The target was a peptidase S24/S26A/S26B/S26C domain-containing protein from Actinomycetes.

Target sequence: MITAVRVTGDSMIPALRPGDWLLVRRGAAIRPGDVVVARRPHGLIVKRAFRLTDEGWWVESDNQRAPGRQDSWNFGAVPADDVVGRVVARYWPWPLRLFWRAR

Starting nanobody, numbered sequentially along its chain: QVKLQESGGGLVQPGESLTLSCAVSVRISDLLPMGWYRQAPGKQREMVASINHAGRTGYLDSVKGRFTVSRDNTKNTVKLQMNSLKPEDTAIYYCNALRVSGYYFSFYWGQGTQVTVSS

Predicted starting complex, target first:
């Protein structure tokens, strides 16, 4: 199922900016390099998945200089069940941008 | 499945105004961004104005302040108000929309409506 999610922080600049609207394919299989949406105790986050560990996906902010950023360096790996899905497109602002994968 | 039908094009003099309308065959609330593209003879199709489901708008720089896009979910229409028209605005104008359905998303295009601004 594809759902829409709005970016609210600056931790994914330059790939994603606050106010961007994303299409997320829920339940998608995740590969290294994917941008993902994950559950955290205080809400959803958008991060880049780097590697799968025994404890889940290690995720990182693209913008390591963002104030108040938190990623797996802060909270460890995200359990697989807490990975909501893969970002497949930014549909706002225009124009549409696809997040390609190698097949 | 989604039909978009443009109307309101025509021939006008420089400085005049036109309102384009796009009728949609499904509930417009089921669509994410909608907008207007144009294509002049011999040129690439370009985005003119867009509006998302939250009411945010975006415009091509050359039309900012002259064109206004709006979306009426109850009338299932998207409109483009074009003021202070210039010969450079002459093109076929296309309505476009993004729909998400389950695990898929698709773009839809109208047939286009001609706008001609005499030189």
């Amino acid at each position: 199922m594809i759902t829409a999610v709005r970016v609210t922080g600056d931790s994914m600049i330059p790939a994603l900016r606050p106010g961007d609207w994303l299409l997320v394919r829920r339940g998608a299989a995740i590969r290294p390099g994917d941008v993902v949406v994950a559950r955290r105790p205080h809400g959803l986050i958008v991060k880049r998945a780097f590697r799968l560990t025994d404890e889940g996906w290690w995720v990182e902010s693209d913008n390591q200089r963002a104030p108040g950023r938190q990623d797996s360096w802060n909270f460890g790996a995200v359990p697989a069940d807490d990975v909501v899905g893969r970002v497949v497109a930014r549909y706002w602002p225009w124009p549409l941008r696809l997040f390609w994968r190698a097949r | 499945q989604v039909k978009l039908q443009e109307s309101g094009g025509g021939l006008v003099q420089p400085g005049e105004s036109l309102t384009l309308s796009c009728a949609v065959s499904v509930r417009i609330s089921d669509l994410l961004p909608m907008g207007w593209y144009r294509q002049a003879p011999g040129k690439q199709r370009e985005m003119v104005a867009s509006i998302n489901h939250a009411g945010r708008t975006g415009y091509l720089d050359s039309v900012k302040g002259r064109f206004t896009v709006s979306r009426d979910n109850t009338k299932n229409t998207v409109k483009l108000q074009m003021n202070s028209l210039k010969p450079e605005d002459t093109a076929i104008y296309y309505c476009n929309a993004l729909r998400v359905s389950g695990y898929y998303f698709s773009f839809y295009w109208g047939q286009g409506t001609q706008v001609t601004v005499s030189s």

All structures and effects on binding described here are computed estimates, not measurements.

The variant carrying L32→H in CDR1 and F105→N in CDR3 was predicted to be affinity-lowering. Both swaps traded hydrophobic side chains for polar ones. Neither the variant nor the starting nanobody could be placed reliably on the target, so contacts offered no explanation. The starting sequence remained the parent, the best design so far.

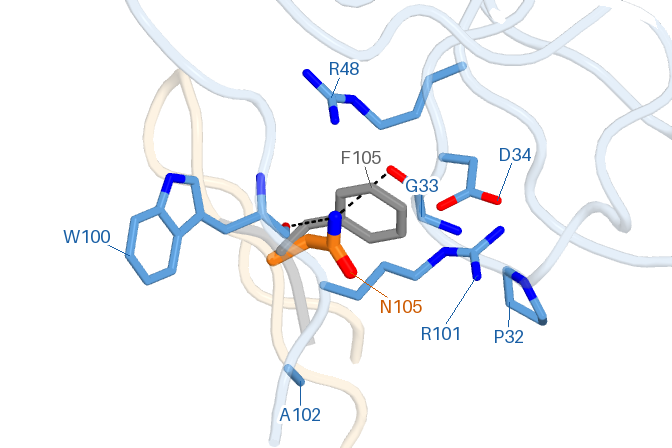
F105→N near target P32, R48 and W100, with the old binder laid onto the new pose, the old side chain gray, the new one orange and target residues blue. Throughout, dashed lines are the polar contacts of just the one model drawn; the text goes by what most predictions agree on, which may be fewer bonds.

Introducing Y103→D and F107→V into CDR3 greatly raised the predicted affinity. A well-defined complex appeared, in which binder D103 hydrogen-bonded to the backbone of target M1 and, through its own backbone, to target R25. Binder V107 rested against target W94. The pair may have supplied a polar anchor and a compact hydrophobic contact, though their shares could not be separated. This variant became the parent.

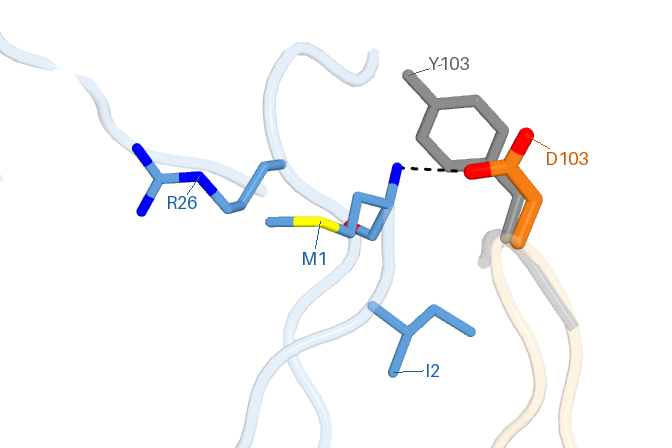
Y103→D with target M1, I2 and R26.

With L98→V and G102→Y, the modelled interface was far worse than the parent's, and no dependable pose remained. Binder L98 had lain against target Y91 and W94, while G102 had made a backbone-to-backbone hydrogen bond with target I2. Valine may have been too short to reach the rings, or tyrosine may have disturbed the loop.

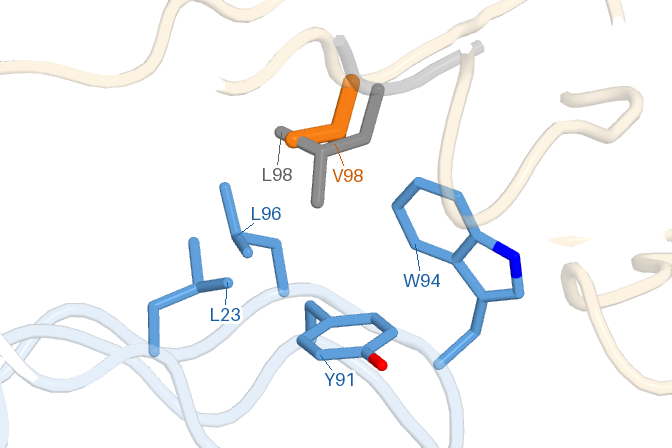
L98→V with target L23, Y91, W94 and L96.

For P33→L with S50→L, the prediction was that binding deteriorated sharply. Binder P33 had nestled among target Y91, W92 and W94, and S50 of CDR2 had touched both tryptophans. The variant had no clear placement. Leucine ordinarily suits aromatic partners, but two larger side chains here plausibly crowded the rings.

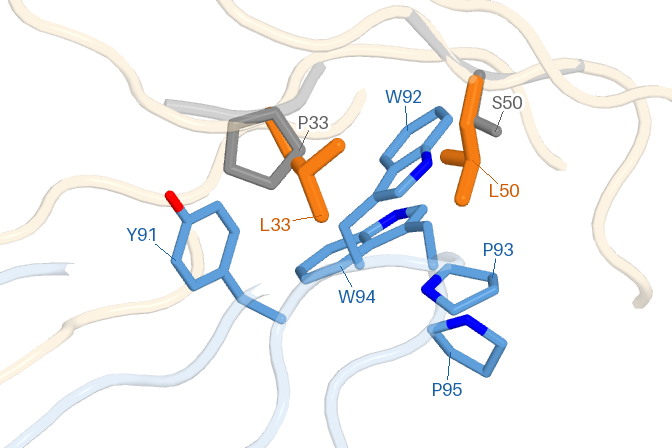
P33→L and S50→L beside target Y91, W92 and W94, with the variant laid onto the parent's pose.

With L32→M, I51→L and F105→I in place, computed binding was much weaker than for the parent. Binder L32 had contacted target Y91, I51 had grazed W92, and F105 had sat against target I2, L23, L96 and L98. All three swaps kept hydrophobic character, yet the pose became uncertain, suggesting that shape mattered as well.

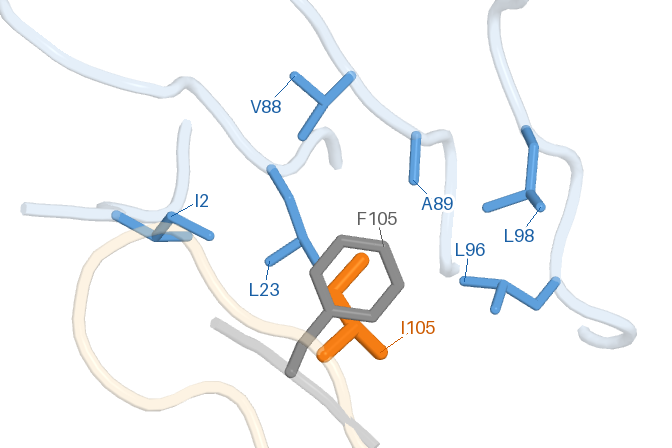
F105→I among target I2, L23, L96 and L98, with the variant laid onto the parent's pose.

The variant H53→E with L98→I was predicted to be strongly affinity-lowering. Binder H53 had leaned on target W21 and Y91 and hydrogen-bonded to the latter. Glutamate replaced that ring with a charge, while isoleucine moved a branch closer to the backbone where binder L98 had met target Y91 and W94. Either could account for the loss of a defined complex.

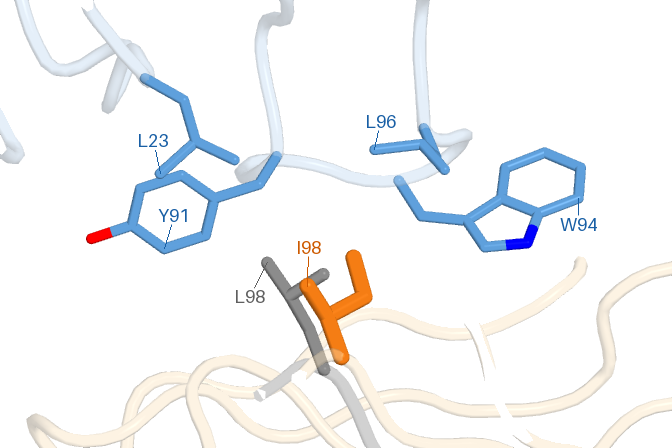
L98→I with target L23, Y91, W94 and L96.

Introducing P33→N, N52→I and G102→I lowered the predicted affinity greatly and left the binder without a settled position. The swaps put an amide against the three target rings around binder P33, altered the contact of N52 with target W92, and added bulk where the loop paired with target I2. No single cause could be picked out.

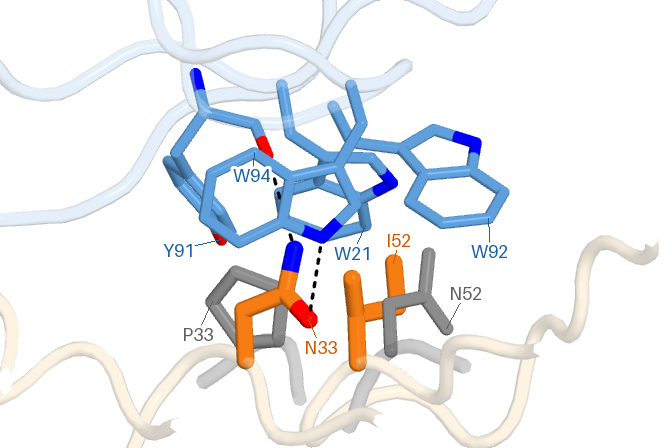
P33→N and N52→I with target W21, Y91, W92 and W94.

With G58→L and G102→K, the modelled interface was far better than the parent's. Binder G58 had only brushed target W92, whereas L58 covered W92, P93 and W94. K102 kept the backbone bond to target I2, showing that glycine was not required for it. The added hydrophobic cover was the likelier benefit, though it was not tested alone. Binder M47 lost its contact with target W94, and the hydrogen bonds from binder H53 to Y91 and N96 to W94 lapsed. Both swaps were carried forward.

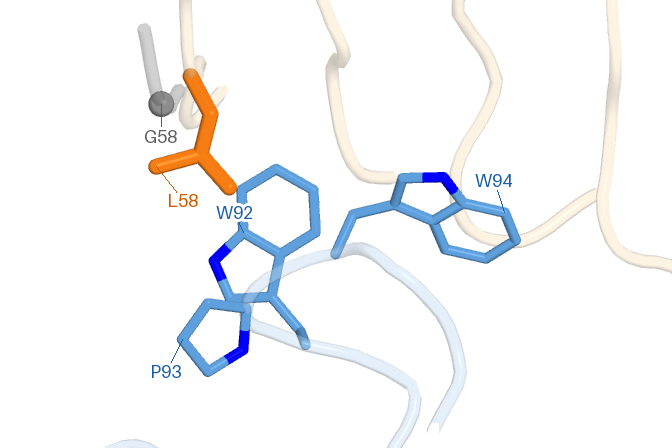
G58→L with target W92, P93 and W94.

For H53→N with R56→G, the forecast was that binding deteriorated. Binder H53 touched target Y91 only lightly in this parent, and asparagine made no lasting contact at all. Glycine gave up most of the packing of binder R56 against target W92. CDR2 seemed to have loosened its hold on the aromatic surface.

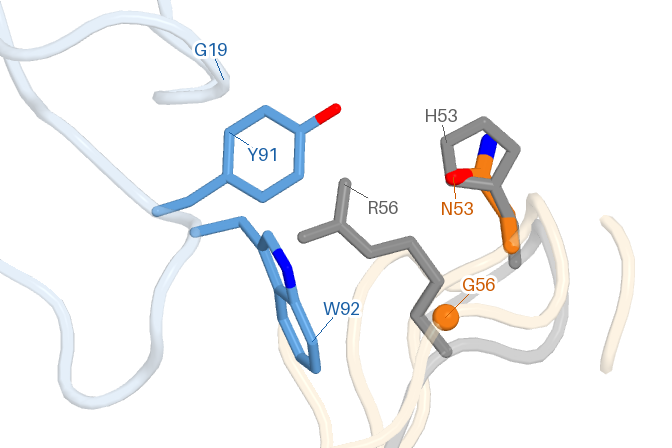
H53→N and R56→G with target G19, Y91 and W92.

With N96→H and S101→E in place, binding was predicted to be about the same as for the parent. Binder H96 turned a glancing contact with target W94 into packing and a hydrogen bond, E101 skimmed target I2 as serine had, and D103 regained its bond to the backbone of target M1. The extra contacts brought no evident advantage, and the parent was kept.

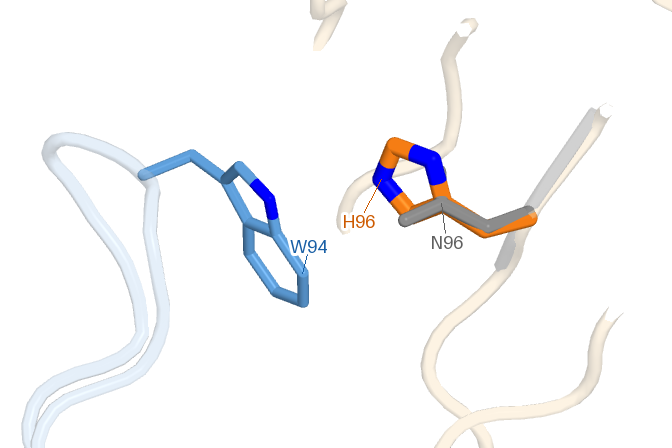
N96→H with target W94.

The variant combining T57→I, S101→G and V107→F was predicted to be strongly affinity-lowering. Binder T57 and S101 had been marginal contacts of target W92 and I2, while V107 had packed against W94. As in the starting sequence, phenylalanine at 107 coincided with an unresolved pose. It may have fitted poorly beside the tryptophan, although the other swaps could also have contributed.

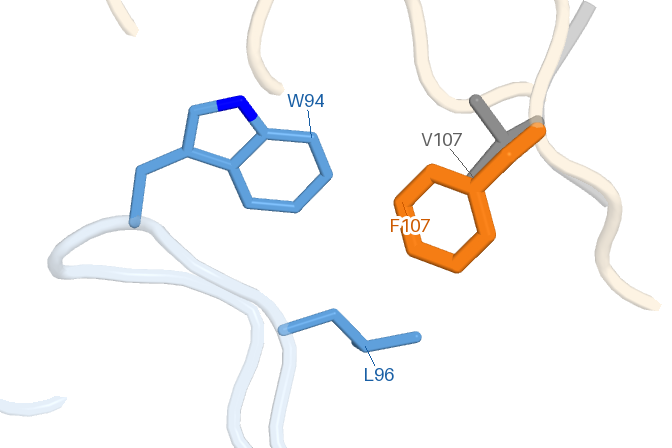
V107→F with target W94 and L96.

Introducing L32→G, I51→R and F105→Y sharply lowered the predicted affinity, and no convincing complex was found. Glycine removed the binder side chain that met target Y91, and arginine put a charge at a position that usually faces the nanobody core. Tyrosine added a hydroxyl where binder F105 had been surrounded by target L23, V88, A89, L96 and L98. Each was a plausible liability.

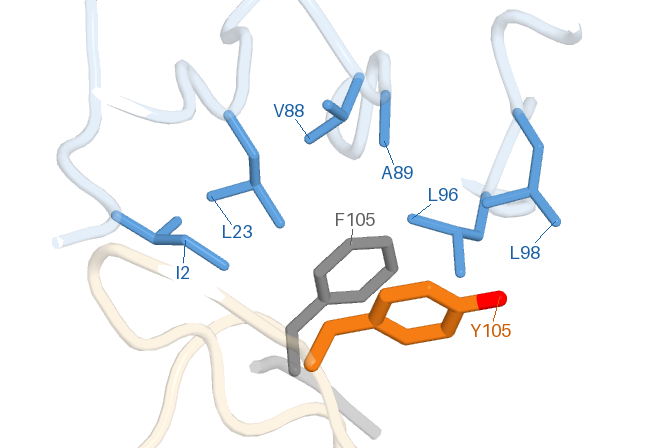
F105→Y among target L23, V88, A89, L96 and L98, with the variant laid onto the parent's pose.

With L58→N and V107→T, the modelled interface was far worse than the parent's. Binder N58 kept target W92 but lost P93 and W94, and T107 left W94 for a faint contact with target L96. Binder L98 also came away from W94, while M47 and N96 moved against it. Polar side chains of similar size appeared to be poor substitutes around this tryptophan.

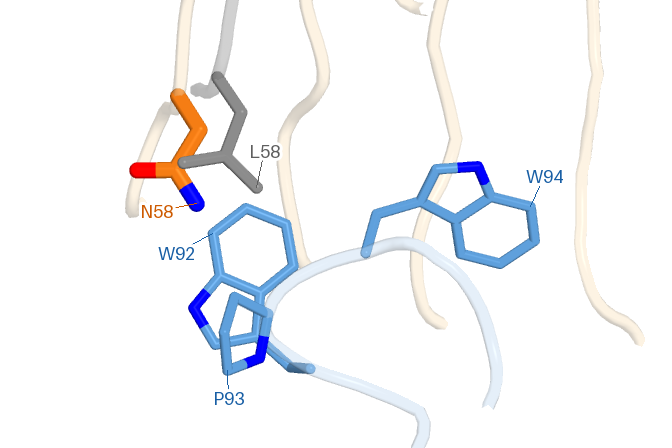
L58→N with target W92, P93 and W94.

For P33→T, R56→E and K102→G together, the prediction was that binding improved. Binder T33 kept proline's contacts with target Y91, W92 and W94, and the restored G102 kept the backbone bond to I2. Binder E56 still met W92 but added a salt bridge to target R6 and a hydrogen bond to W21. Elsewhere, binder H53 bonded to target Y91, D103 bonded to the M1 backbone, and F105 reached I2. Reversing a positive charge near target R6 made chemical sense, but the gain belonged to the three swaps jointly. This variant became the parent.

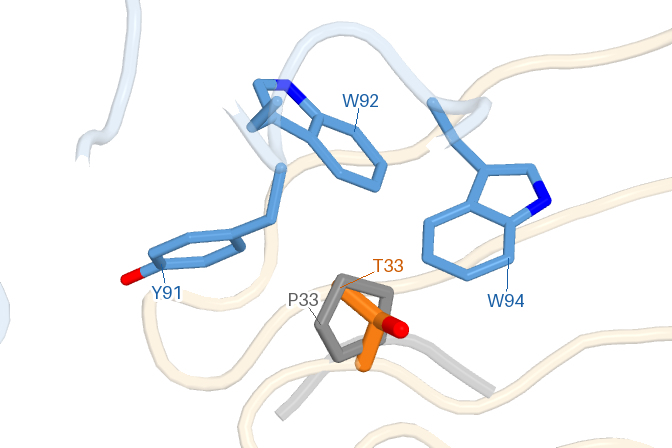
P33→T with target Y91, W92 and W94.

With H53→N and E56→G in place, computed binding was much weaker than for the parent. Asparagine lost the packing of binder H53 against target W21 and Y91, along with its hydrogen bond. Glycine lost the polar links to target R6 and W21 and scarcely reached W92. This variant alone could not show which loss mattered more.

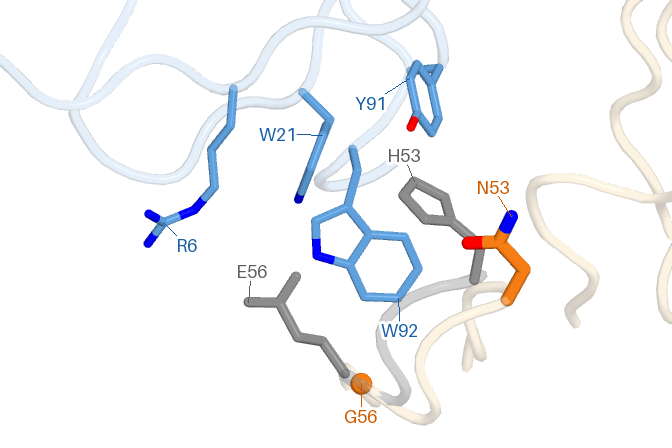
E56→G and H53→N with target R6, W21, Y91 and W92.

The variant I28→V with E56→G was predicted to be affinity-preserving. Binder position 28 made no regular contact with either side chain, and G56 again gave up the bonds to target R6 and W21. The salt bridge therefore looked dispensable, which pointed to H53→N as the main cost in the preceding variant. The parent was retained.

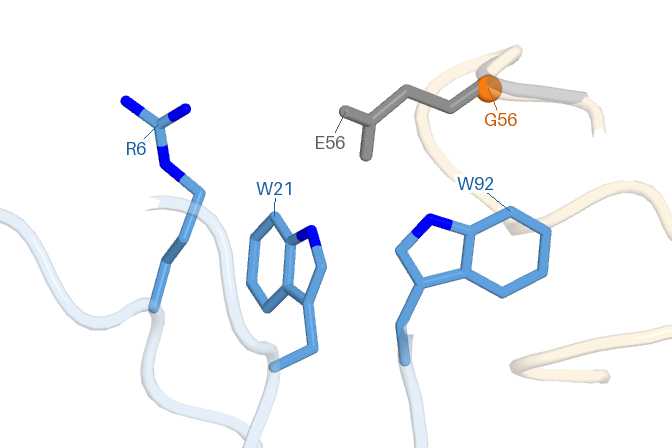
E56→G with target R6, W21 and W92.

Introducing H53→N and G55→D lowered the predicted affinity greatly. Binder N53 kept only a slight touch on target Y91, and position 55 stayed clear of the target before and after. Aspartate might have strained the CDR2 turn, but the recurring decline with N53 suggested that the histidine ring was hard to replace.

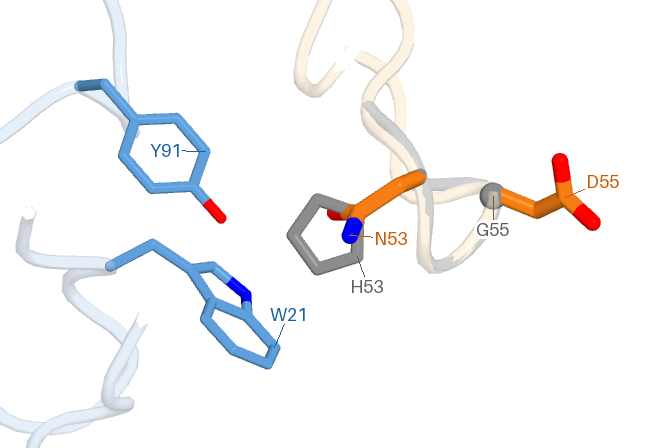
H53→N and G55→D with target W21 and Y91.

With T33→A and E56→G, the modelled interface was roughly equal to the parent's, and neither swap was kept. Binder A33 lost target Y91 but still packed against W92 and W94, while G56 once more lacked the salt bridge. Position 33 thus accepted proline, threonine and alanine, consistent with a space suited to compact side chains.

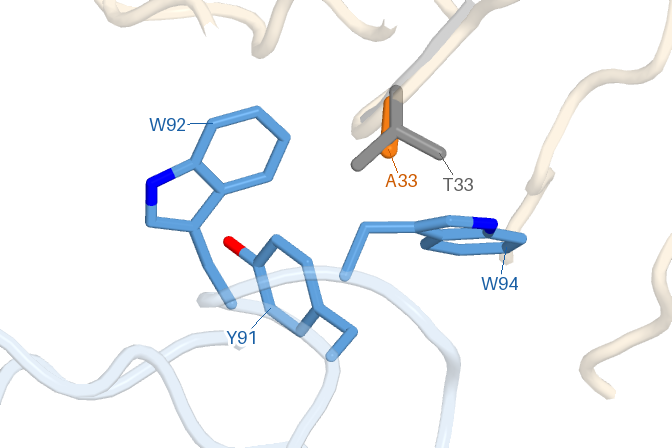
T33→A with target Y91, W92 and W94.

For I51→Y with V107→W, the forecast was that binding deteriorated. Binder Y51 remained at the fringe of target W92, while W107 packed on target L96 instead of W94. Binder T33, S50 and L58 also lost W94, though M47 gained it and A54 met target W21. A large ring at 107 thus allowed a defined pose, but the pair apparently unsettled the packing around W94.

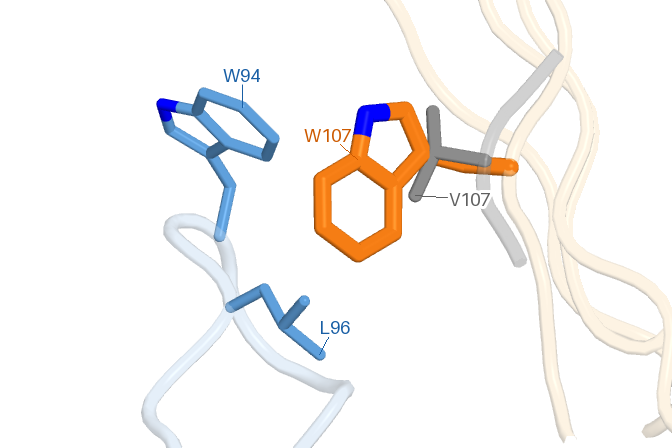
V107→W with target W94 and L96.

The best design overall carried P33→T, R56→E, G58→L, Y103→D and F107→V. It had a confidently modelled interface and was predicted to bind far better than the starting nanobody.

Final sequence: QVKLQESGGGLVQPGESLTLSCAVSVRISDLLTMGWYRQAPGKQREMVASINHAGETLYLDSVKGRFTVSRDNTKNTVKLQMNSLKPEDTAIYYCNALRVSGDYFSVYWGQGTQVTVSS

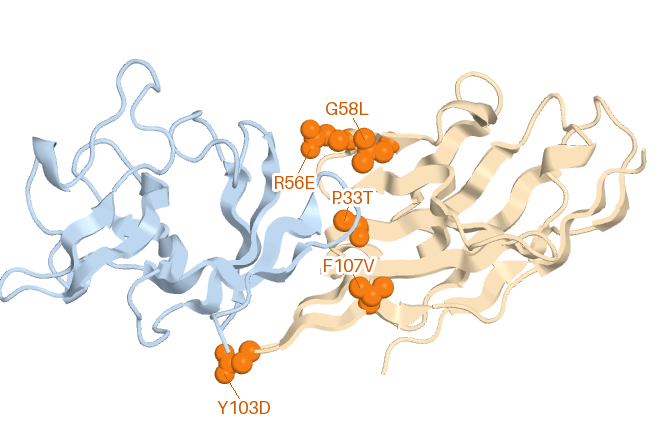
The final complex, with the target pale blue, the binder pale orange and side chains that differ from the start as orange spheres.

The predictions favored a binder that closely enclosed target Y91, W92 and W94. They preferred a compact residue at binder 33, histidine at 53, leucine at 58 and valine at 107. Binder L32, S50, N52 and L98 completed this surface, with framework Y37 packing against and hydrogen-bonding to target W94. At a second patch, binder F105 and V100 met the aliphatic side chains around target I2 and L23, while D103 and the backbone of residue 102 secured the target's N-terminus. Glutamate at binder 56 complemented target R6, although glycine appeared to serve about as well.

The predictions disfavored leucine or asparagine at binder 33, polar replacements at 58 and 107, large rings at 107, and departures from L32, H53, L98 or F105. Since every variant combined swaps, these preferences remained inferences, with the case for keeping H53 the best supported. Close fit around the target's rings appeared to count for more than additional polar bonds.